# Editing an antibody against a flavin reductase-like protein

The surface this antibody covers is a patch of strands and adjoining loops on a flavin reductase-like domain-containing protein from Actinomycetes. Prolines and tryptophan offer nonpolar contacts there, among several arginines and acidic residues.

Target sequence: MPEGVRTQTKGAADAGPPPGPEEFRAVLSRLASGVVAVTGLDSEGRPAGLTVSSFVSVSLDPPLVSFCVARTSRTWPLLRAGGRVCVNILSEGQAADAARFAVRDADRFGGVRWRPSPAGLPVLDGGLAWLECTVREEHGAGDHDIVICHVDRLRGTGEAGPLVRFRGGYGRLEPSFD

Starting Fv: VH: EVQLVQSGPELKKPGASVKVSCKASGYGATHYVLNWVRQAPGQGLEWMGWIITETGQPTYADDFKGRFVFSLDTSVSTAYLQISSLKAEDTAVYYCERIGPHWNWGQGTLVTVSS VL: DIQVTQSPSSLSASVGDRVTITCITSTDISNAVNWYQQKPGKVPKLLISGASDLEPGVPSRFSGSGSGTDFTLTISSLQPEDVATYYCLQLYDDPYTFGQGTKVEIK

Computed backbone of the complex, before any changes:
């Protein structure tokens, strides 16, 4: 019989449902991650930002990075329209900044200290580094898009420890004792 | 297309004050960082500092800390440069410049300080 | 503060000549350099951002190169309308620093 005859084998039929959103987030949050704020200017030149913990390097040559944004994000369309963004690698002292850009109501820059990058993009004070990026590609993947950016310029700016996302909260990296 | 329109030329005596304006206009006329640049007669360009329009926070180059004050009136999309206790060496053209990604210059304001 | 040394201070060349202007910085600034043109009696105009990115509407005879500490503006074939003073600006760190300027004239 070709594979078109499906038997209800106990293993396949009894594997159980796939994980729900809450279990998925709970388990995956055990993977510690760094935290970045993706900042930029909207079409009217106003600053906007969103927090992601999915930031990774993709390629050295060409220099590419990626992060994931929810398709329901109201901030990402504003940043994408500008074509260029700044990725701010957050320090352990920036949990408040991370929280501010993680929620819809905090996409304003009121009370946030920043300075312009050479291209005029918002660079948050107190970070570990910033990367000026051009958005190259966006790939749909379920309820998120994978955004791939070319890194046009970057700079290390701080020596503090990183802000870490772990188990749904923000923490810091403890120093090695050995 | 954002335009930066500056106030007209000023003739002042030493010790007076002057306030130069830089008004943004046009569709999407928002500016988030605005440089101020000085050019004395026959001289090169000199960066004075910037102001971030969203926060109202100025940054000054060392030579411009004190008598030079950047400010904003966001209700009319206008930035200001105020110079107090004017000296003859303050005679210059003063430019406002919007920082990228859409770089743009005002037309300049000549301030002449003469006894 | 980052020092910027621009050279030459002036030059005179014939129409069609290749012209080069250099800026050297006191520290590595990656590619955080803008080049400006100021024609006599006019407001400065941005030609090149990011050391090498030609601004819209700027003639293709203008080019920029360099990274780190050494930067060059090149005019591949000088034209009469290119008579101007040219400035580089480092914008890696505040305070931003202009070069002293290069006055370009036609012989």
């Amino acid at each position: 019989m070709p594979e078109g005859v499906r038997t209800q084998t106990k293993g396949a039929a009894d594997a159980g449902p796939p994980p729900g959103p809450e279990e998925f987030r709970a388990v995956l949050s055990r993977l510690a991650s760094g935290v970045v704020a993706v900042t930029g200017l909207d079409s009217e030149g106003r600053p906007a930002g969103l927090t992601v913990s999915s930031f990774v390097s993709v390629s050295l040559d060409p220099p590419l990075v990626s992060f994931c944004v929810a398709r329901t994000s109201r901030t990402w369309p504003l940043l994408r329209a500008g074509g260029r963004v700044c990725v701010n690698i957050l320090s352990e002292g920036q949990a408040a900044d991370a929280a501010r850009f993680a929620v819809r109501d905090a996409d304003r820059f009121g009370g946030v200290r920043w300075r312009p990058s050479p291209a005029g993009l918002p660079v948050l004070d107190g970070g570990l580094a910033w990367l000026e990026c051009t958005v190259r590609e966006e790939h749909g993947a379920g309820d998120h898009d994978i955004v791939i950016c070319h890194v046009d310029r970057l700079r290390g700016t701080g020596e503090a420890g990183p802000l870490v996302r772990f188990r749904g909260g923000y923490g810091r990296l403890e120093p090695s004792f050995d | 297309e954002v335009q930066l329109v500056q106030s007209g030329p000023e003739l002042k005596k030493p010790g007076a004050s002057v306030k130069v304006s830089c008004k943004a206009s046009g569709y999407g006329a928002t500016h988030y960082v605005l440089n101020w640049v000085r050019q004395a007669p026959g001289q090169g360009l000199e960066w004075m500092g910037w102001i971030i329009t969203e926060t109202g926070q100025p940054t000054y180059a060392d030579d411009f800390k004190g008598r030079f004050v950047f400010s904003l009136d966001t209700s009319v999309s206008t930035a200001y440069l105020q110079i107090s206790s004017l000296k003859a060496e303050d005679t210059a053209v003063y430019y406002c410049e919007r920082i990228g990604p859409h770089w743009n210059w005002g037309q300049g304001t000549l301030v002449t300080v003469s006894s | 503060d980052i020092q910027v040394t621009q050279s030459p201070s002036s030059l005179s060349a014939s129409v069609g000549d290749r012209v080069t202007i250099t800026c050297i910085t006191s520290t590595d600034i990656s590619n955080a350099v803008n080049w400006y043109q100021q024609k006599p009696g006019k407001v400065p105009k941005l030609l090149i951002s990011g050391a090498s990115d030609l601004e819209p509407g700027v003639p293709s005879r203008f080019s920029g190169s360099g990274s780190g500490t050494d930067f060059t503006l090149t005019i591949s074939s000088l034209q009469p309308e290119d008579v101007a003073t040219y400035y580089c600006l480092q914008l890696y760190d505040d305070p931003y620093t202009f070069g002293q300027g290069t006055k370009v004239e036609i012989k």

All structures and binding effects here come from computation, not measurement. Numbering is sequential along each chain rather than following an antibody scheme. Antibody residues are labelled heavy or light, and all others belong to the target. Each candidate is built on and compared with the reference, meaning the best design so far.

## Light L91G and Y96E

Both edits sit in CDR-L3, where light L91 rests against target P118 and light Y96 grazes P116.

The candidate ranks far worse. It has no reliable pose, so any explanation is tentative, but glycine removes a nonpolar contact and glutamate brings charge near a proline ring.

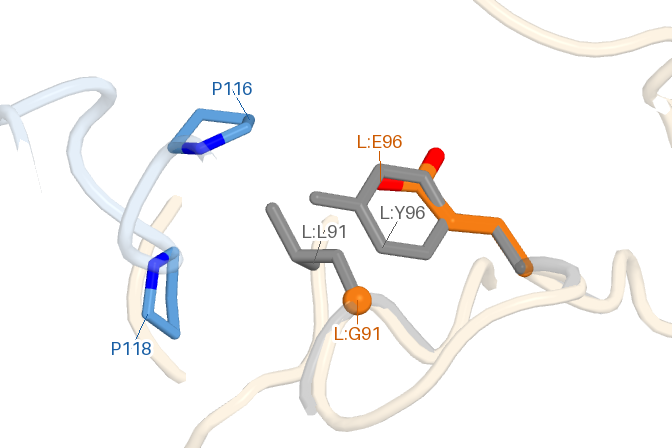
Light Y96E and L91G are overlaid on the earlier pose near target P116 and P118, with old side chains gray, new ones orange and target residues blue. Only one of the repeated predictions is pictured each time, with dashes for its possible hydrogen bonds; the discussion ignores those that don't recur across predictions.

## Heavy T30R and T55V, light D93Q

Heavy T30 in CDR-H1 brushes target E44, and heavy T55 in CDR-H2 skims V112 and W114. Light D93 in CDR-L3 forms a salt bridge with R155.

The modelled interaction gets much weaker. In a shifted pose, heavy R30 approaches the similarly charged R46, heavy V55 remains peripheral, and light Q93 hardly reaches R155. Repulsion and the lost bridge probably both contribute.

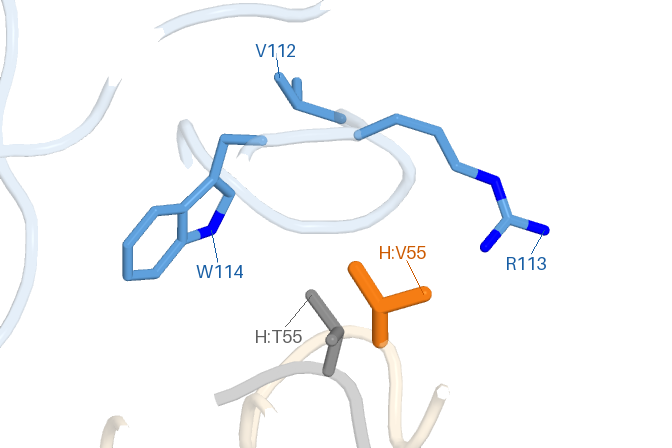
Heavy T55V appears beside target V112, R113 and W114.

## Heavy Q57R, light N31R

Heavy Q57 in CDR-H2 just reaches target R113, while light N31 in CDR-L1 hydrogen-bonds to R153.

This pair is predicted to bind far worse and cannot be placed confidently. Each edit introduces an arginine near a target arginine, making repulsion a plausible cause.

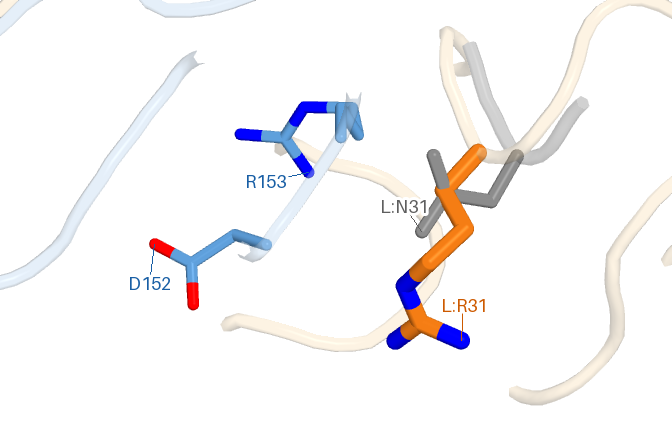
Light N31R is shown with target D152 and R153.

## Heavy E54Y, light A32F

Heavy E54 in CDR-H2 lies against target P47, and light A32 in CDR-L1 against P118.

The candidate ranks better and becomes the reference. Heavy Y54 covers R46 and P47, while light F32 reaches P118, W130 and R153. Aromatic rings suit proline rings and flat arginine groups, which may explain the gain, though neither edit is tested alone. The pose also moves: heavy T30 and H31 gain hydrogen bonds to E44, heavy V33 leaves W114, and light N31 loses its bond to R153.

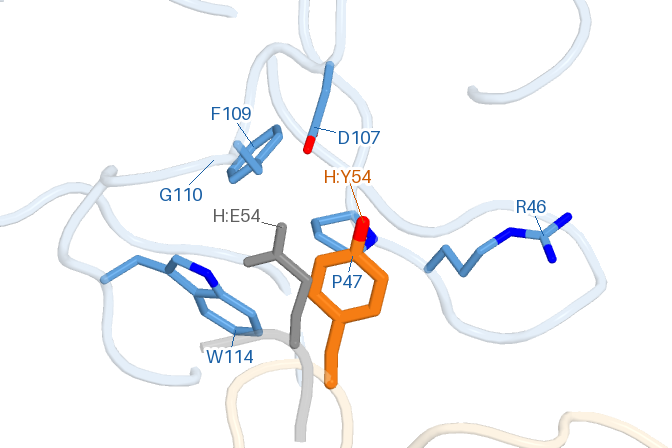
Heavy E54Y is drawn among target residues including R46, P47 and W114.

## Heavy I52M and I99N, light Y92H

Heavy I52 in CDR-H2 contacts target W114 and P116, and heavy I99 in CDR-H3 also meets P116. Light Y92 in CDR-L3 lies along R155 and hydrogen-bonds to it through its own backbone.

The result ranks far worse, with no dependable pose. Changing shape or polarity at these packing positions may disrupt the fit.

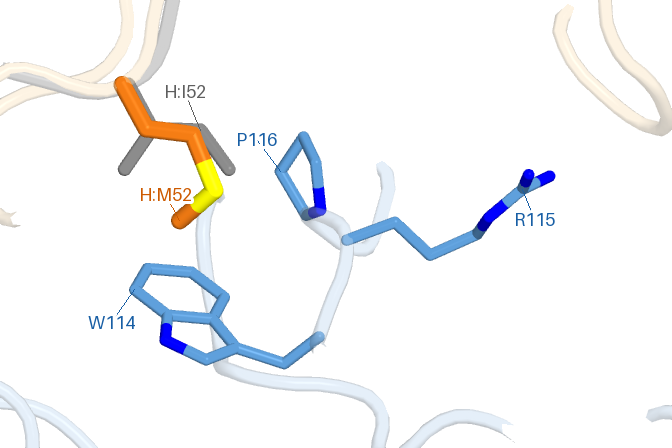
Heavy I52M is superimposed on the earlier pose beside target W114, R115 and P116.

## Heavy A29S and W103F, light L91D

Heavy A29 in CDR-H1 touches target E44. Heavy W103 in CDR-H3 only skirts P118, the proline that light L91 leans on.

Predicted binding is much worse, and the placement is uncertain. Burying aspartate against proline is a likely cost, although the heavy edits could contribute.

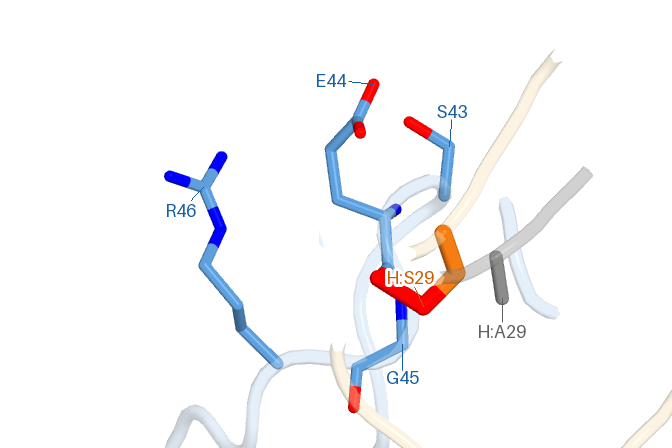
Heavy A29S appears with target S43, E44, G45 and R46.

## Heavy Y54E, light L91D and Y96R

Heavy Y54, which covers target R46 and P47, reverts to glutamate. Charges also replace light L91, on P118, and light Y96, at the edge of P116.

The modelled interaction becomes far weaker, and no trustworthy pose emerges. Losing the ring while crowding charges around the prolines probably removes useful packing.

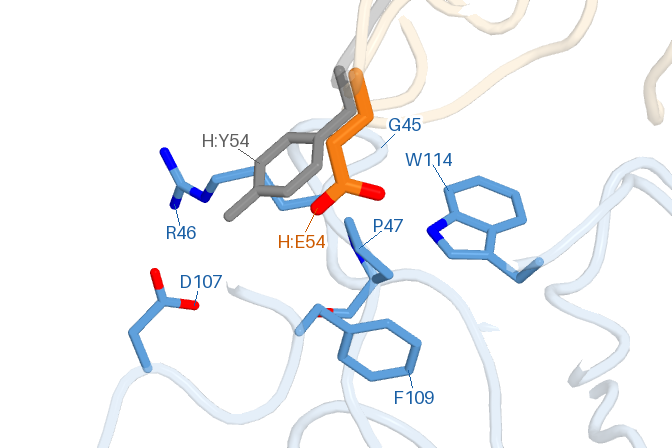
Heavy Y54E is laid onto the earlier pose near target R46, P47 and W114.

## Heavy H31Y and V33T

In CDR-H1, heavy H31 contacts target G45 and shares a backbone-to-backbone hydrogen bond with E44. Heavy V33 sits against P116.

This candidate is predicted to bind better, and both edits carry forward. Heavy Y31 keeps the histidine's contacts and adds R46, while heavy T33 still meets P116. The added packing may outweigh a lost bond from heavy T30 to the E44 backbone, but the edits' contributions cannot be separated.

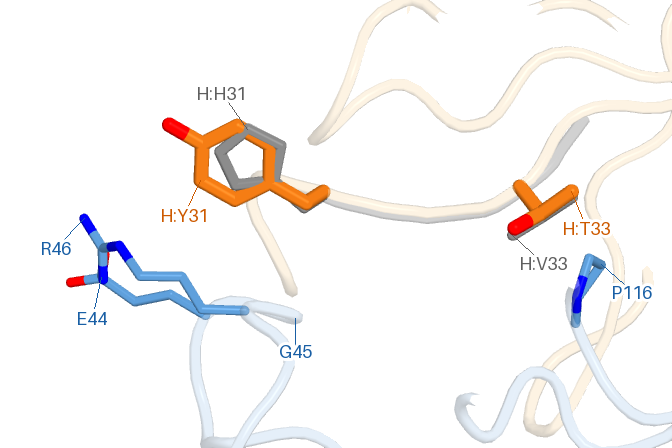
Heavy H31Y and V33T are shown with target E44, G45, R46 and P116.

## Light S49F, D53E and D94E

Neither light S49 in the framework nor light D53 in CDR-L2 touches the target consistently. Light D94 in CDR-L3 makes a salt bridge with R115.

The modelled interaction gets stronger, making this the new reference. Light F49 lies against R84, P118, A119 and R153. Light E53 forms salt bridges with R84 and R153 despite the nearby acidic D152, and light E94 retains the bridge to R115. Greater reach at light 49 and 53 plausibly explains the joint gain.

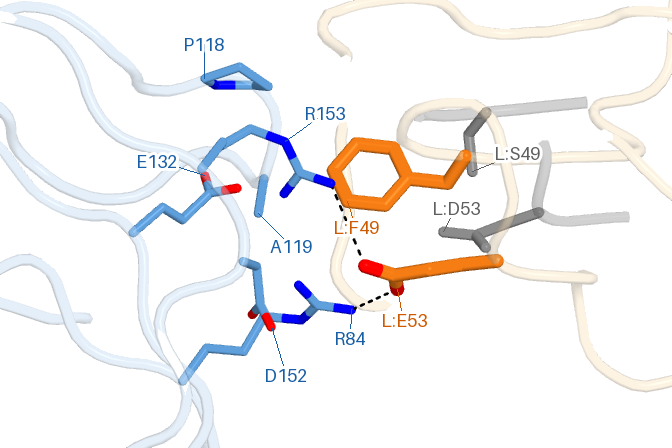
Light S49F and D53E appear with target R84, P118, A119, D152 and R153.

## Heavy I52K, light G50D

Heavy I52 rests on target W114 and P116, while light G50 in CDR-L2 scarcely contacts R153.

The pair ranks far worse. Heavy K52 hydrogen-bonds to the W114 backbone but leaves P116. Light D50 gains a salt bridge with R153 but approaches the acidic E132. Elsewhere, heavy W50 and W103 gain contacts, while heavy A29, heavy T55 and light F49 lose some. Burying the new charges may cost more than their bonds repay.

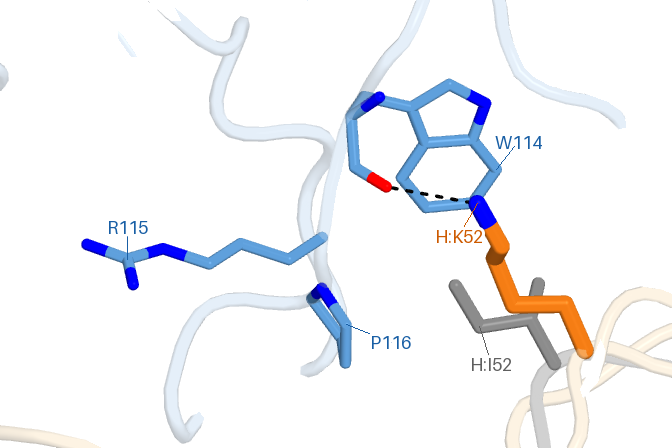
Heavy I52K is drawn beside target W114, R115 and P116.

## Heavy Y32F and H102D

Heavy Y32 in CDR-H1 and heavy H102 in CDR-H3 have no lasting contact with the target.

The candidate is predicted to bind worse. Neither replacement engages the target either, so contacts do not explain the result.

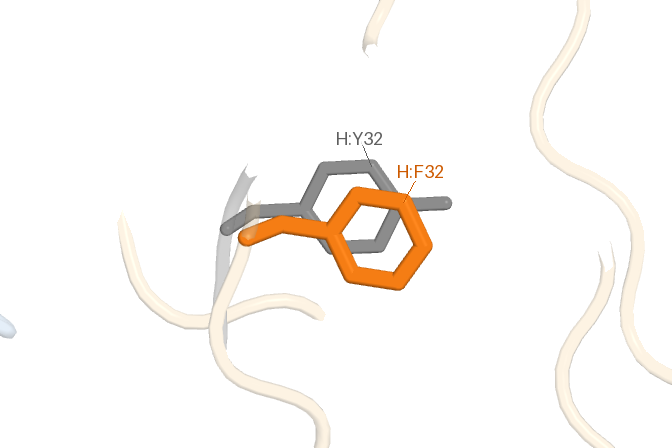
Heavy Y32F is shown with no target residue close enough to draw.

## Light F49Y, L91M and D93Y

Light F49 spans target R84, P118, A119 and R153. Light L91 meets P118, and light D93 pairs with R155.

Here the modelled interaction gets weaker. Light M91 keeps P118, but light Y49 loses P118 and A119, and light Y93 touches R155 without a salt bridge. Either loss could account for the decline.

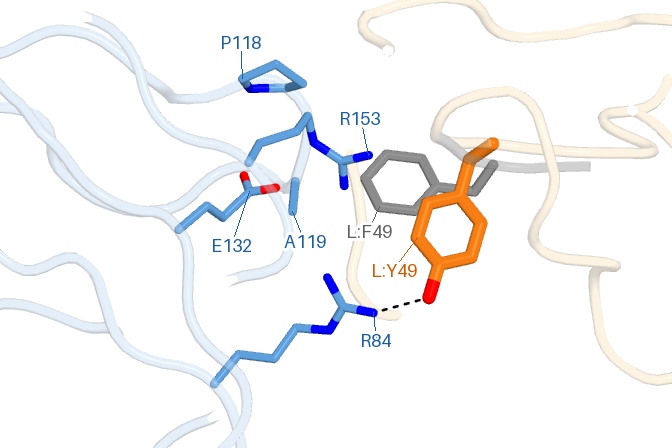
Light F49Y appears among target R84, P118, A119, E132 and R153.

## Heavy Y54L, light Y92W and D93T

Heavy Y54 covers target R46 and P47, while light Y92 and D93 both hold R155.

Against the reference, this ranks far worse. Light W92 preserves the tyrosine's contacts, but heavy L54 loses R46 and light T93 loses the salt bridge. Heavy A29, T30 and T55 also give up contacts, suggesting that both chains loosen their hold.

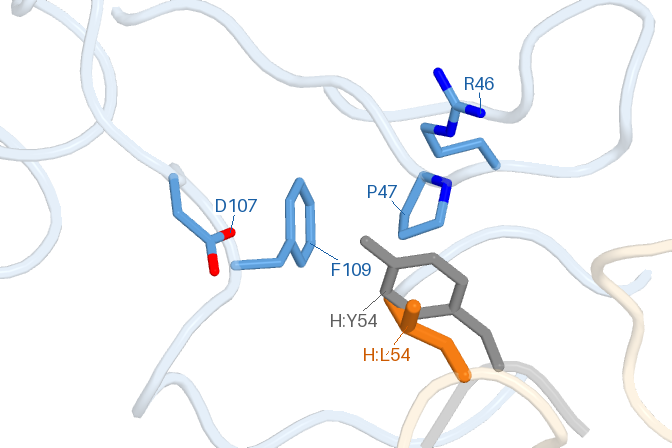
Heavy Y54L is shown near target R46, P47, D107 and F109.

## Heavy Y31I and Y54W, light G50K

Heavy Y31 and Y54 together cover target E44 through P47, and light G50 lightly brushes R153.

The combination is predicted to bind much worse. Heavy W54 retains R46 and P47, but heavy I31 disengages, and heavy A29, T30 and T55 lose contacts. Light K50 touches R153 and pairs with D152, yet sits near the positive R84. A looser CDR-H1 and charge repulsion are both plausible causes.

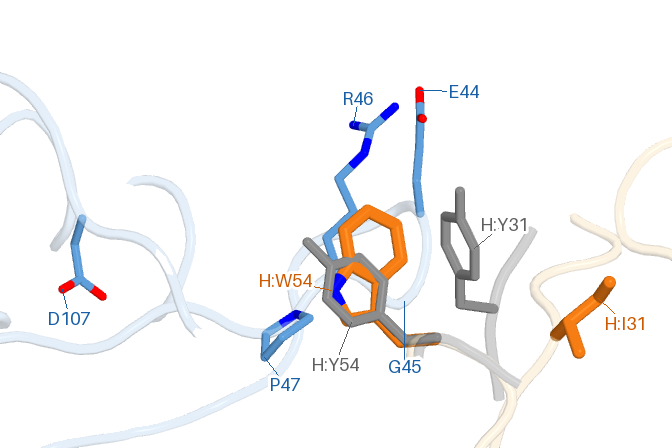
Heavy Y54W and Y31I appear with target E44, G45, R46 and P47.

## Heavy I99L, light N31D and Y92F

In the current reference, heavy I99 only grazes target P118, A119 and G120. Light N31 hydrogen-bonds to R153 and the D152 backbone, and light Y92 holds R155.

The modelled interaction gets far weaker. Yet heavy L99 meets P116, light D31 forms a salt bridge with R153, and light F92 keeps the tyrosine's contacts. Aspartate's inability to donate the bond to D152 may matter, but the contacts do not explain so large a drop.

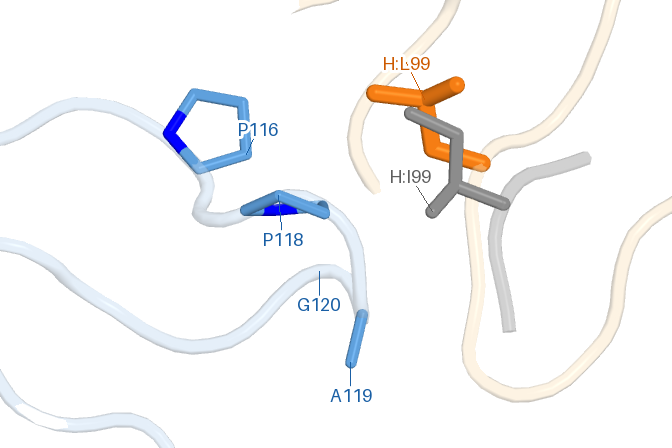
Heavy I99L is drawn with target P116, P118, A119 and G120.

## The resulting design and what this target wants

The best design carries heavy H31Y, V33T and E54Y with light A32F, S49F, D53E and D94E. It ranks far better than the start, and its interface is predicted with confidence.

Final Fv: VH: EVQLVQSGPELKKPGASVKVSCKASGYGATYYTLNWVRQAPGQGLEWMGWIITYTGQPTYADDFKGRFVFSLDTSVSTAYLQISSLKAEDTAVYYCERIGPHWNWGQGTLVTVSS VL: DIQVTQSPSSLSASVGDRVTITCITSTDISNFVNWYQQKPGKVPKLLIFGASELEPGVPSRFSGSGSGTDFTLTISSLQPEDVATYYCLQLYDEPYTFGQGTKVEIK

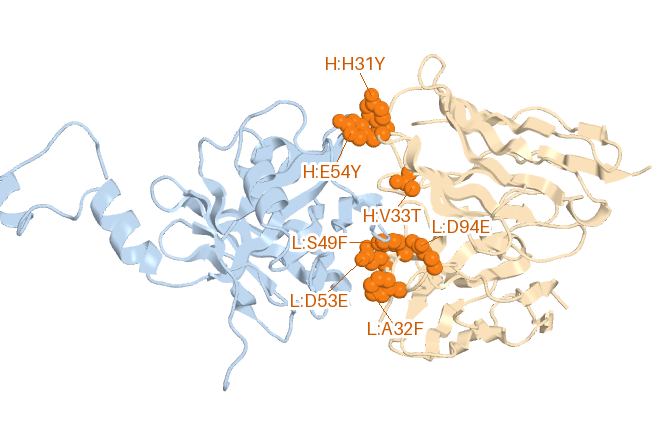
The final complex shows the target in pale blue, the binder in pale orange and side chains changed from the start as orange spheres.

The predictions favor uncharged packing over the target's central stretch: heavy T33, W50 and I52 on P116, heavy I52 and T55 on W114, and light L91 on P118. They favor aromatic rings on either side, with heavy Y31 and Y54 around R46, and light F32 and F49 across P118 and R153.

Around that core, the preferred design pairs acids with target arginines: light E53 with R84 and R153, light D93 with R155, and light E94 with R115. Hydrogen bonds tie heavy T30 and Y31 to E44, light N31 to D152 and R153, and light Y92 to R155.

Because the edits come in groups, the warnings are inferences. The predictions disfavor adding positive charge near target arginines, placing charges at heavy 52 or light 50 and 91, and giving up the acid at light 93. An extra salt bridge is not enough by itself, since candidates that gain one while losing existing packing or hydrogen bonds can still rank far worse.